The binder covers a face of the target built from helices, neighbouring β-strands and nearby loops. This surface mixes small hydrophobic patches with many charged side chains, both acidic and basic, so a binder must match charges as well as fill space. The target is an exoribonuclease phosphorolytic domain-containing protein from Hyalella azteca, and the sequence used may be one domain of it. The binder is an antibody Fv, with residues numbered sequentially along each chain. All structures and outcomes described here are computed by a structure prediction model; none has been tested by experiment.

Target sequence: MEEGNTSVVASVTGPTSGRVSARHHNKCNLEVQFCPCNGQPTIEERDVECIIGECIEEILASHLHPRATILLNIQELQSEHEHQLLTASLNGAVMALMDAGVQMQGLLAAVTCCYTHAGVVIVEPTALELQESKSSLVFVLESDTANVVACYQQGRLSVAEYTAVLNRAIEAAKEVFQFYRSEMLKRYSSHGCIDGQNEADYDYDPL

Starting design: VH: QVQLQQPGAELVKPGASVKLSCKASGYTFTRLVIHWVKQRPGHGLEWIGEIRFRYGTTNYNEKIQKKATLTADKSSSTAFMQLSSLTSEDSAVYYCARSENYQPMDVWGAGTTVTVSS VL: DILLTQSPAILSVSPGERVSFSCRASQSIARELHWYQQRTNGSPRLLIKYSNQLVSGIPSRFSGSGSGTDFTLSINSVESEDIANYYCQQQFAPPKTFGSGTKLEIK

In the starting model, VH carries most of the interface. R31 forms a salt bridge with target E129, R52 with target E124 and E175, and R54 with target E124. Y55 lies against target V176 and F179, and Y102 against target V123 and A172. VH E50 sits close to target E175, an unfavourable pairing of like charges. From VL, E32 forms a salt bridge with target R168, and Y50 rests on target V120. This design is the first incumbent.

Trial 1 tests the mutation T57->P in CDR-H2 of VH. T57 lies against target Q178, on a helix. The predicted effect is strongly negative, and the incumbent stays. The model no longer places P57 reliably against the target. Proline is rigid and cannot donate a backbone hydrogen bond, so it may disturb the loop that presents the neighbouring contacts.

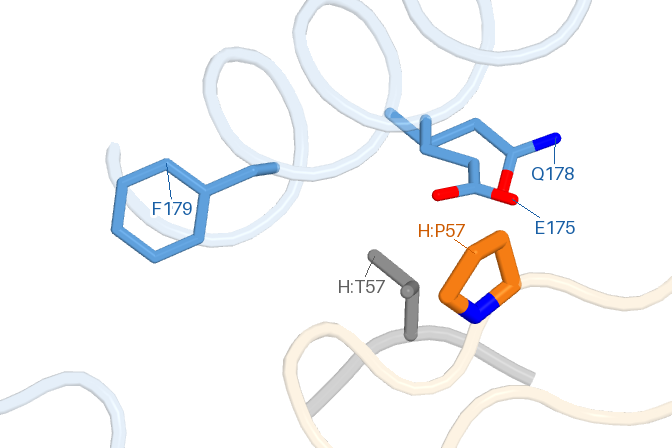
VH T57->P, with the old side chain in gray, the new one in orange and target residues E175, Q178 and F179 in blue. These views use one predicted model apiece and draw its polar contacts as dashes; the text counts only contacts that most of the models share.

Trial 2 turns to CDR-H3 of VH with Y102->H. The tyrosine covers target V123 and A172, a small hydrophobic patch where a strand meets a helix. The mutant scores far below the incumbent, which is retained. H102 has no dependable placement in the model. Histidine is smaller and more polar than tyrosine, so it probably covers this patch less well.

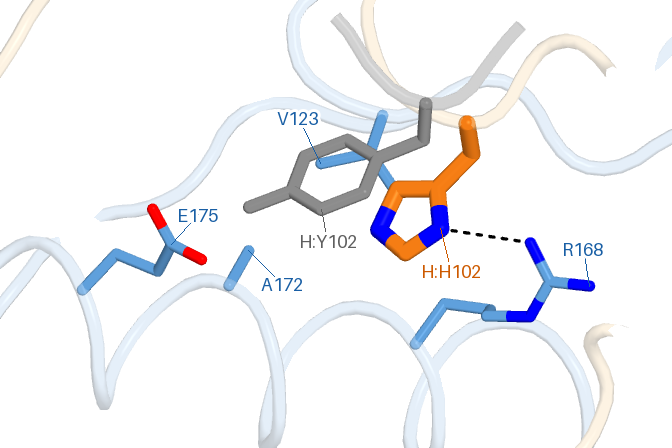
VH Y102->H, with target residues V123, R168, A172 and E175.

Trial 3 combines VH R54->K in CDR-H2 with VL Y50->F in CDR-L2. R54 forms a salt bridge with target E124 and touches target L207, while Y50 rests on target V120. Together the mutations are predicted to weaken binding, and neither is kept. K54 still pairs with target E124 and also reaches target E3, and F50 keeps its contact with V120. The listed contacts therefore do not explain the loss, and the pair cannot show which mutation is responsible.

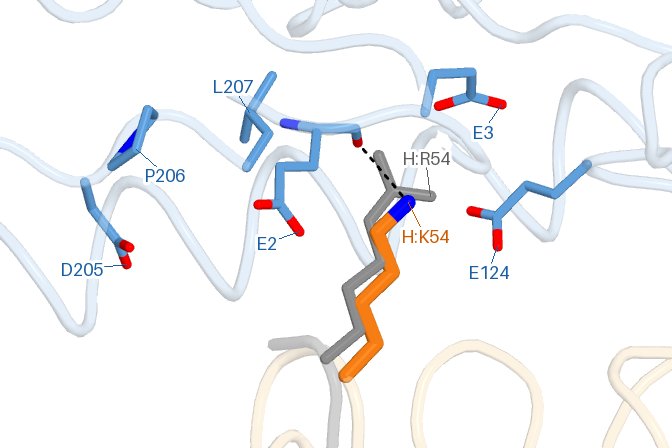
VH R54->K, from the trial that also carries VL Y50->F, with target residues E2, E3, E124, D205, P206 and L207.

Trial 4 joins two CDR-H2 mutations in VH, R52->Y + N59->H. R52 forms salt bridges with target E124 and E175, and N59 makes a hydrogen bond to the same E175. The pair is predicted to impair binding severely, so the incumbent is unchanged. Neither new side chain has a trustworthy position. Losing the positive charge of R52 beside two acidic residues is a likely contributor, but the two effects cannot be separated.

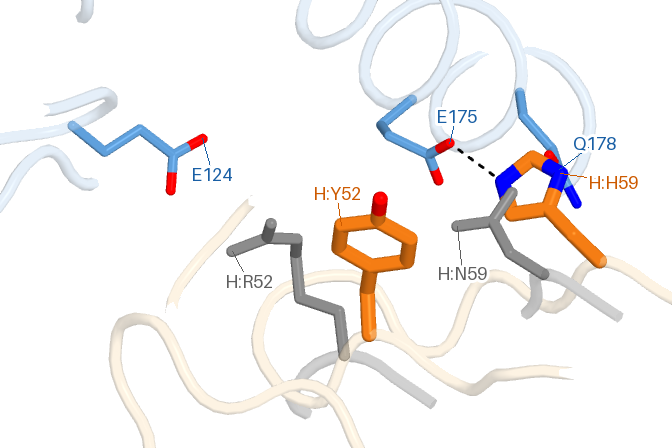
VH R52->Y + N59->H, with target residues E124, E175 and Q178.

Trial 5 takes N59 alone, with N59->D in CDR-H2 of VH. The asparagine makes a hydrogen bond to target E175. This mutant scores below the incumbent and is set aside. D59 makes no lasting contact with the target, and VH E50 also moves out of range of E175. Aspartate brings a negative charge towards an acidic residue, so repulsion probably replaces the hydrogen bond.

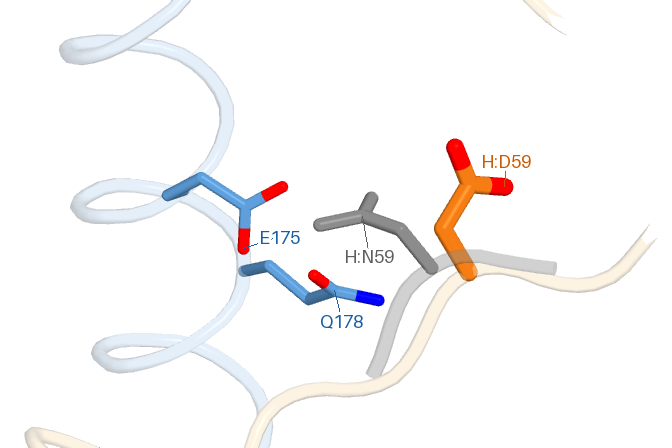
VH N59->D, with target residues E175 and Q178.

Trial 6 makes the mutation N101->R in CDR-H3 of VH. N101 only grazes target V123 and E124. Binding is predicted to weaken greatly, and the asparagine remains. The model gives no reliable arrangement for R101. Arginine could in principle pair with E124, so charge alone does not account for the result; its much greater size may simply not fit here.

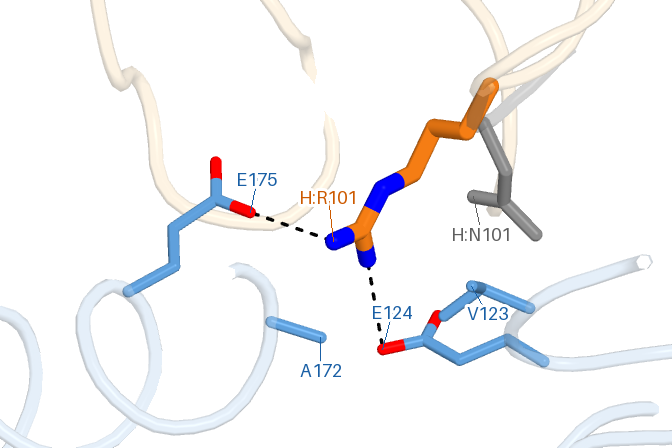
VH N101->R, with target residues V123, E124, A172 and E175.

Trial 7 places a charge in CDR-H2 of VH with G56->E. G56 has no lasting contact with the target. The predicted effect is neutral, and the incumbent stays in place. E56 gains no lasting contact either, which fits a position that contributes little directly to the interface.

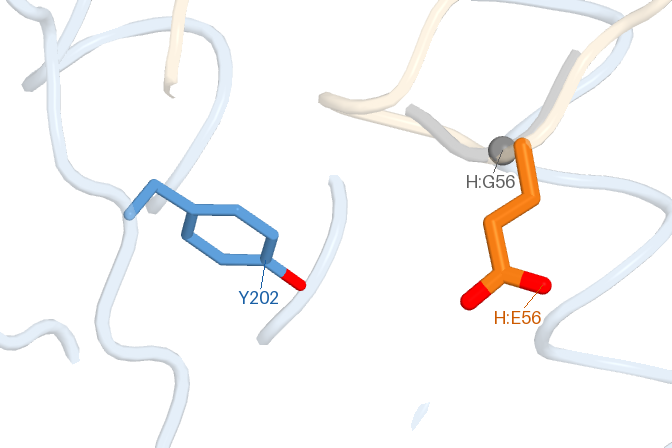
VH G56->E, with target residue Y202.

Trial 8 pairs E50->P in CDR-H2 with Y102->I in CDR-H3, both in VH. E50 faces target E175 with the same charge, and Y102 covers target V123 and A172. The double mutant falls far below the incumbent in the predictions and is not adopted. Neither P50 nor I102 is placed with any certainty. Isoleucine is hydrophobic but lacks the tyrosine ring, which may matter; even so, the fault cannot be assigned to one mutation. Whatever relief comes from removing the E50 charge does not rescue the pair.

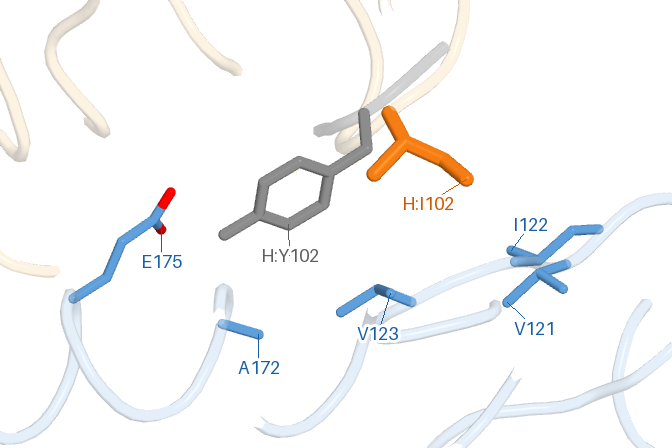
VH Y102->I, from the trial that also carries VH E50->P, with target residues V121, I122, V123, A172 and E175.

Trial 9 examines VL Y50->N in CDR-L2. Y50 rests on target V120, a hydrophobic strand residue. The mutation is predicted to impair binding, and the tyrosine is kept. N50 has only a marginal contact with V120. A small polar side chain is a poorer partner for valine than an aromatic ring, which likely explains the drop.

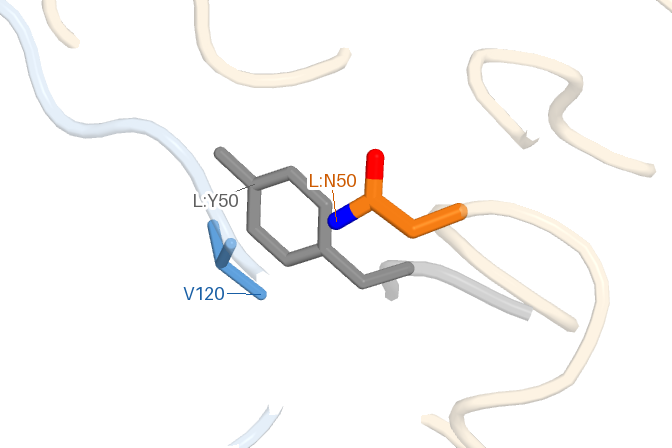
VL Y50->N, with target residue V120.

Trial 10 returns to CDR-H2 of VH with R54->Y. The arginine pairs with target E124 and touches target L207. The mutant scores below the incumbent, which carries on unchanged. Y54 actually finds new partners: it lies against target Y204 and D205 and forms hydrogen bonds to the backbone of D203, Y204 and D205. These seem not to repay the lost salt bridge with E124.

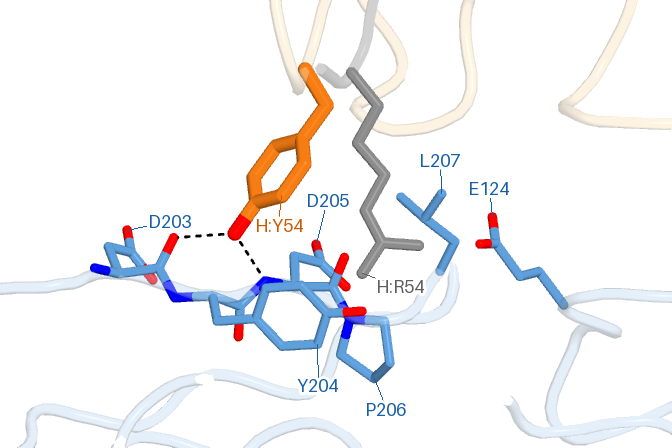
VH R54->Y, with target residues E124, D203, Y204, D205, P206 and L207.

Trial 11 changes the same residue, this time as R54->N. The starting contacts are again the salt bridge with target E124 and the contact with target L207. Binding is predicted to weaken, and R54 stays. N54 makes only a slight contact with E124. Asparagine is shorter and uncharged, so it cannot replace the salt bridge.

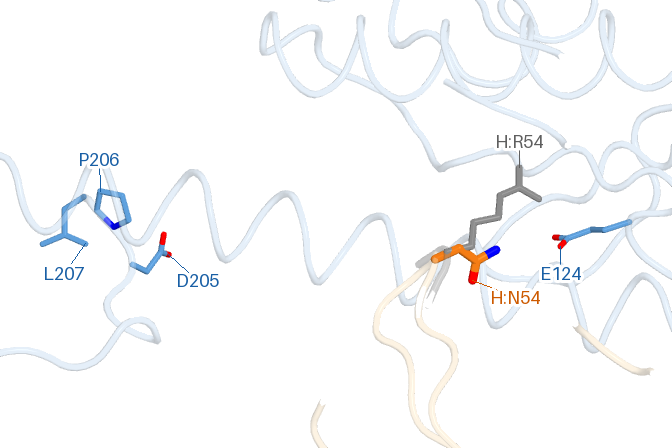
VH R54->N, with target residues E124, D205, P206 and L207.

Trial 12 moves to CDR-H3 of VH with P104->E. P104 makes no lasting contact with the target. The mutation is predicted to strengthen binding and is carried forward in a new incumbent. E104 does not make a lasting contact either. Elsewhere, VH E50 is no longer close to target E175, but VH E100 now lies near target E129, exchanging one like-charge pairing for another. The contacts do not explain the gain.

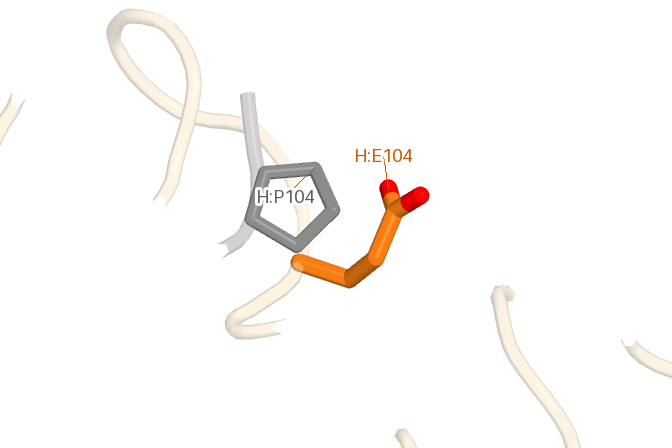
VH P104->E, with no target residue close enough to be drawn.

Trial 13 builds on that incumbent with VL Q91->D in CDR-L3. The backbone of Q91 forms a hydrogen bond to target R168. The predicted effect is negative, and Q91 is retained. D91 keeps the same backbone hydrogen bond, while VH R31 loses its contact with target E124. An acidic side chain near R168 might have been expected to help, so the cause remains unclear.

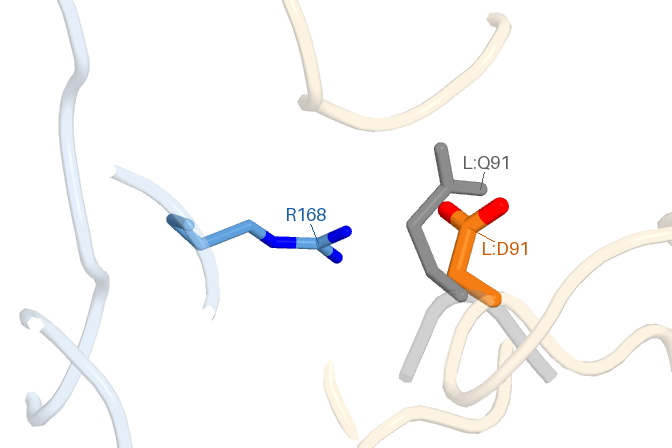
VL Q91->D, with target residue R168.

Trial 14 tests Y102->L in CDR-H3 of VH. In the current incumbent, Y102 covers target V123, R168, E171 and A172. The change is predicted to weaken binding greatly, and the tyrosine stays. L102 touches E171 and makes a backbone hydrogen bond to R168, but no longer covers V123 or A172. Nearby, VH Y55 leaves target V176 and VH N59 loses its hydrogen bond to E175, although VH R52 gains a salt bridge with E124. Leucine is hydrophobic but smaller and not aromatic, so it probably cannot span the same mixed surface.

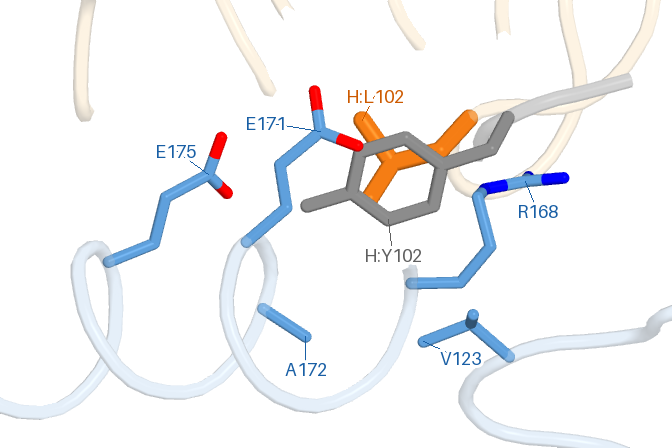
VH Y102->L, with target residues V123, R168, E171, A172 and E175.

Trial 15 concerns VL A30->V in CDR-L1. A30 has no lasting contact with the target. The mutant scores above the incumbent and replaces it, so V30 is carried forward with VH E104. V30 now lies against target A160 and E161, and the whole binder shifts on the surface. VH R52 gains a salt bridge with target E171 and VH N59 a hydrogen bond to target K174, while the salt bridge from VH R31 to E129 and the contact between VH T57 and Q178 are lost. The larger hydrophobic side chain plausibly helps by covering A160, but the shift makes its own share hard to judge.

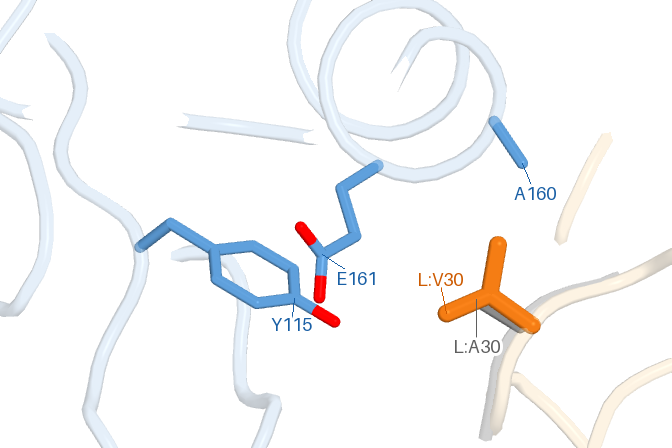
VL A30->V, with the old binder laid onto the new pose and target residues Y115, A160 and E161.

Trial 16 combines VH R54->L in CDR-H2 with VL E32->Q in CDR-L1. R54 forms a salt bridge with target E124, and E32 one with target R168. The pair is predicted to improve binding, and both mutations enter the incumbent. L54 makes only a slight contact with target E175. Q32 hydrogen-bonds to R168 and to the backbone of G119, and lies against A164. Glutamine can both donate and accept hydrogen bonds, which may suit this mixed site, but the trial does not separate its effect from that of L54.

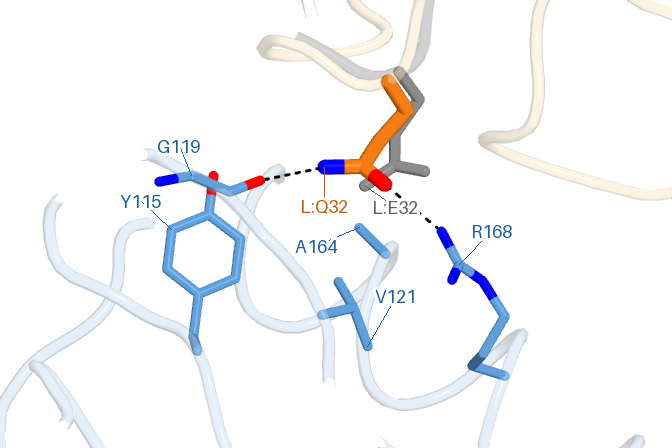
VL E32->Q, from the trial that also carries VH R54->L, with target residues Y115, G119, V121, A164 and R168.

The best design overall is therefore the one carrying VH R54->L + P104->E and VL A30->V + E32->Q. It is predicted to bind far better than the starting design.

Final design: VH: QVQLQQPGAELVKPGASVKLSCKASGYTFTRLVIHWVKQRPGHGLEWIGEIRFLYGTTNYNEKIQKKATLTADKSSSTAFMQLSSLTSEDSAVYYCARSENYQEMDVWGAGTTVTVSS VL: DILLTQSPAILSVSPGERVSFSCRASQSIVRQLHWYQQRTNGSPRLLIKYSNQLVSGIPSRFSGSGSGTDFTLSINSVESEDIANYYCQQQFAPPKTFGSGTKLEIK

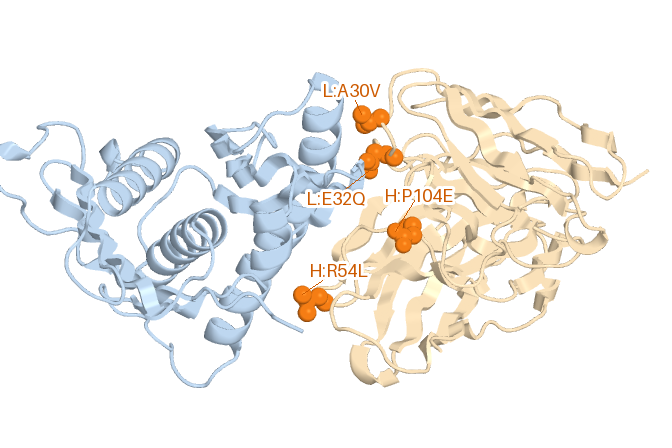
The whole final complex, with the target in pale blue, the binder in pale orange and the side chains that differ from the start as orange spheres.

For this target, the predictions favor a binder anchored by VH Y102, which covers V123, R168, E171 and A172. Histidine and leucine there are each predicted to be much worse, and isoleucine fails in a pair, so a large aromatic side chain with some polarity looks best. Acidic E124 and E171 call for positive charge, supplied in the final model by VH R31 and R52. VH N59 should stay neutral and able to hydrogen-bond, since aspartate is predicted to weaken binding. Proline at VH 57 and arginine at VH 101 are best avoided.

On the VL side, the predictions favor an aromatic residue at position 50 over V120, a modest hydrophobic one at 30 beside A160, and perhaps a neutral hydrogen-bonding one at 32, near G119 and R168. Position 54 of VH is less settled: asparagine and tyrosine score below arginine in the original pose, yet leucine appears in a favorable pair after the binder has shifted. The benefit of VH E104 has no visible contact behind it, and VH E50 still faces acidic E171, a like-charge pairing that remains unresolved.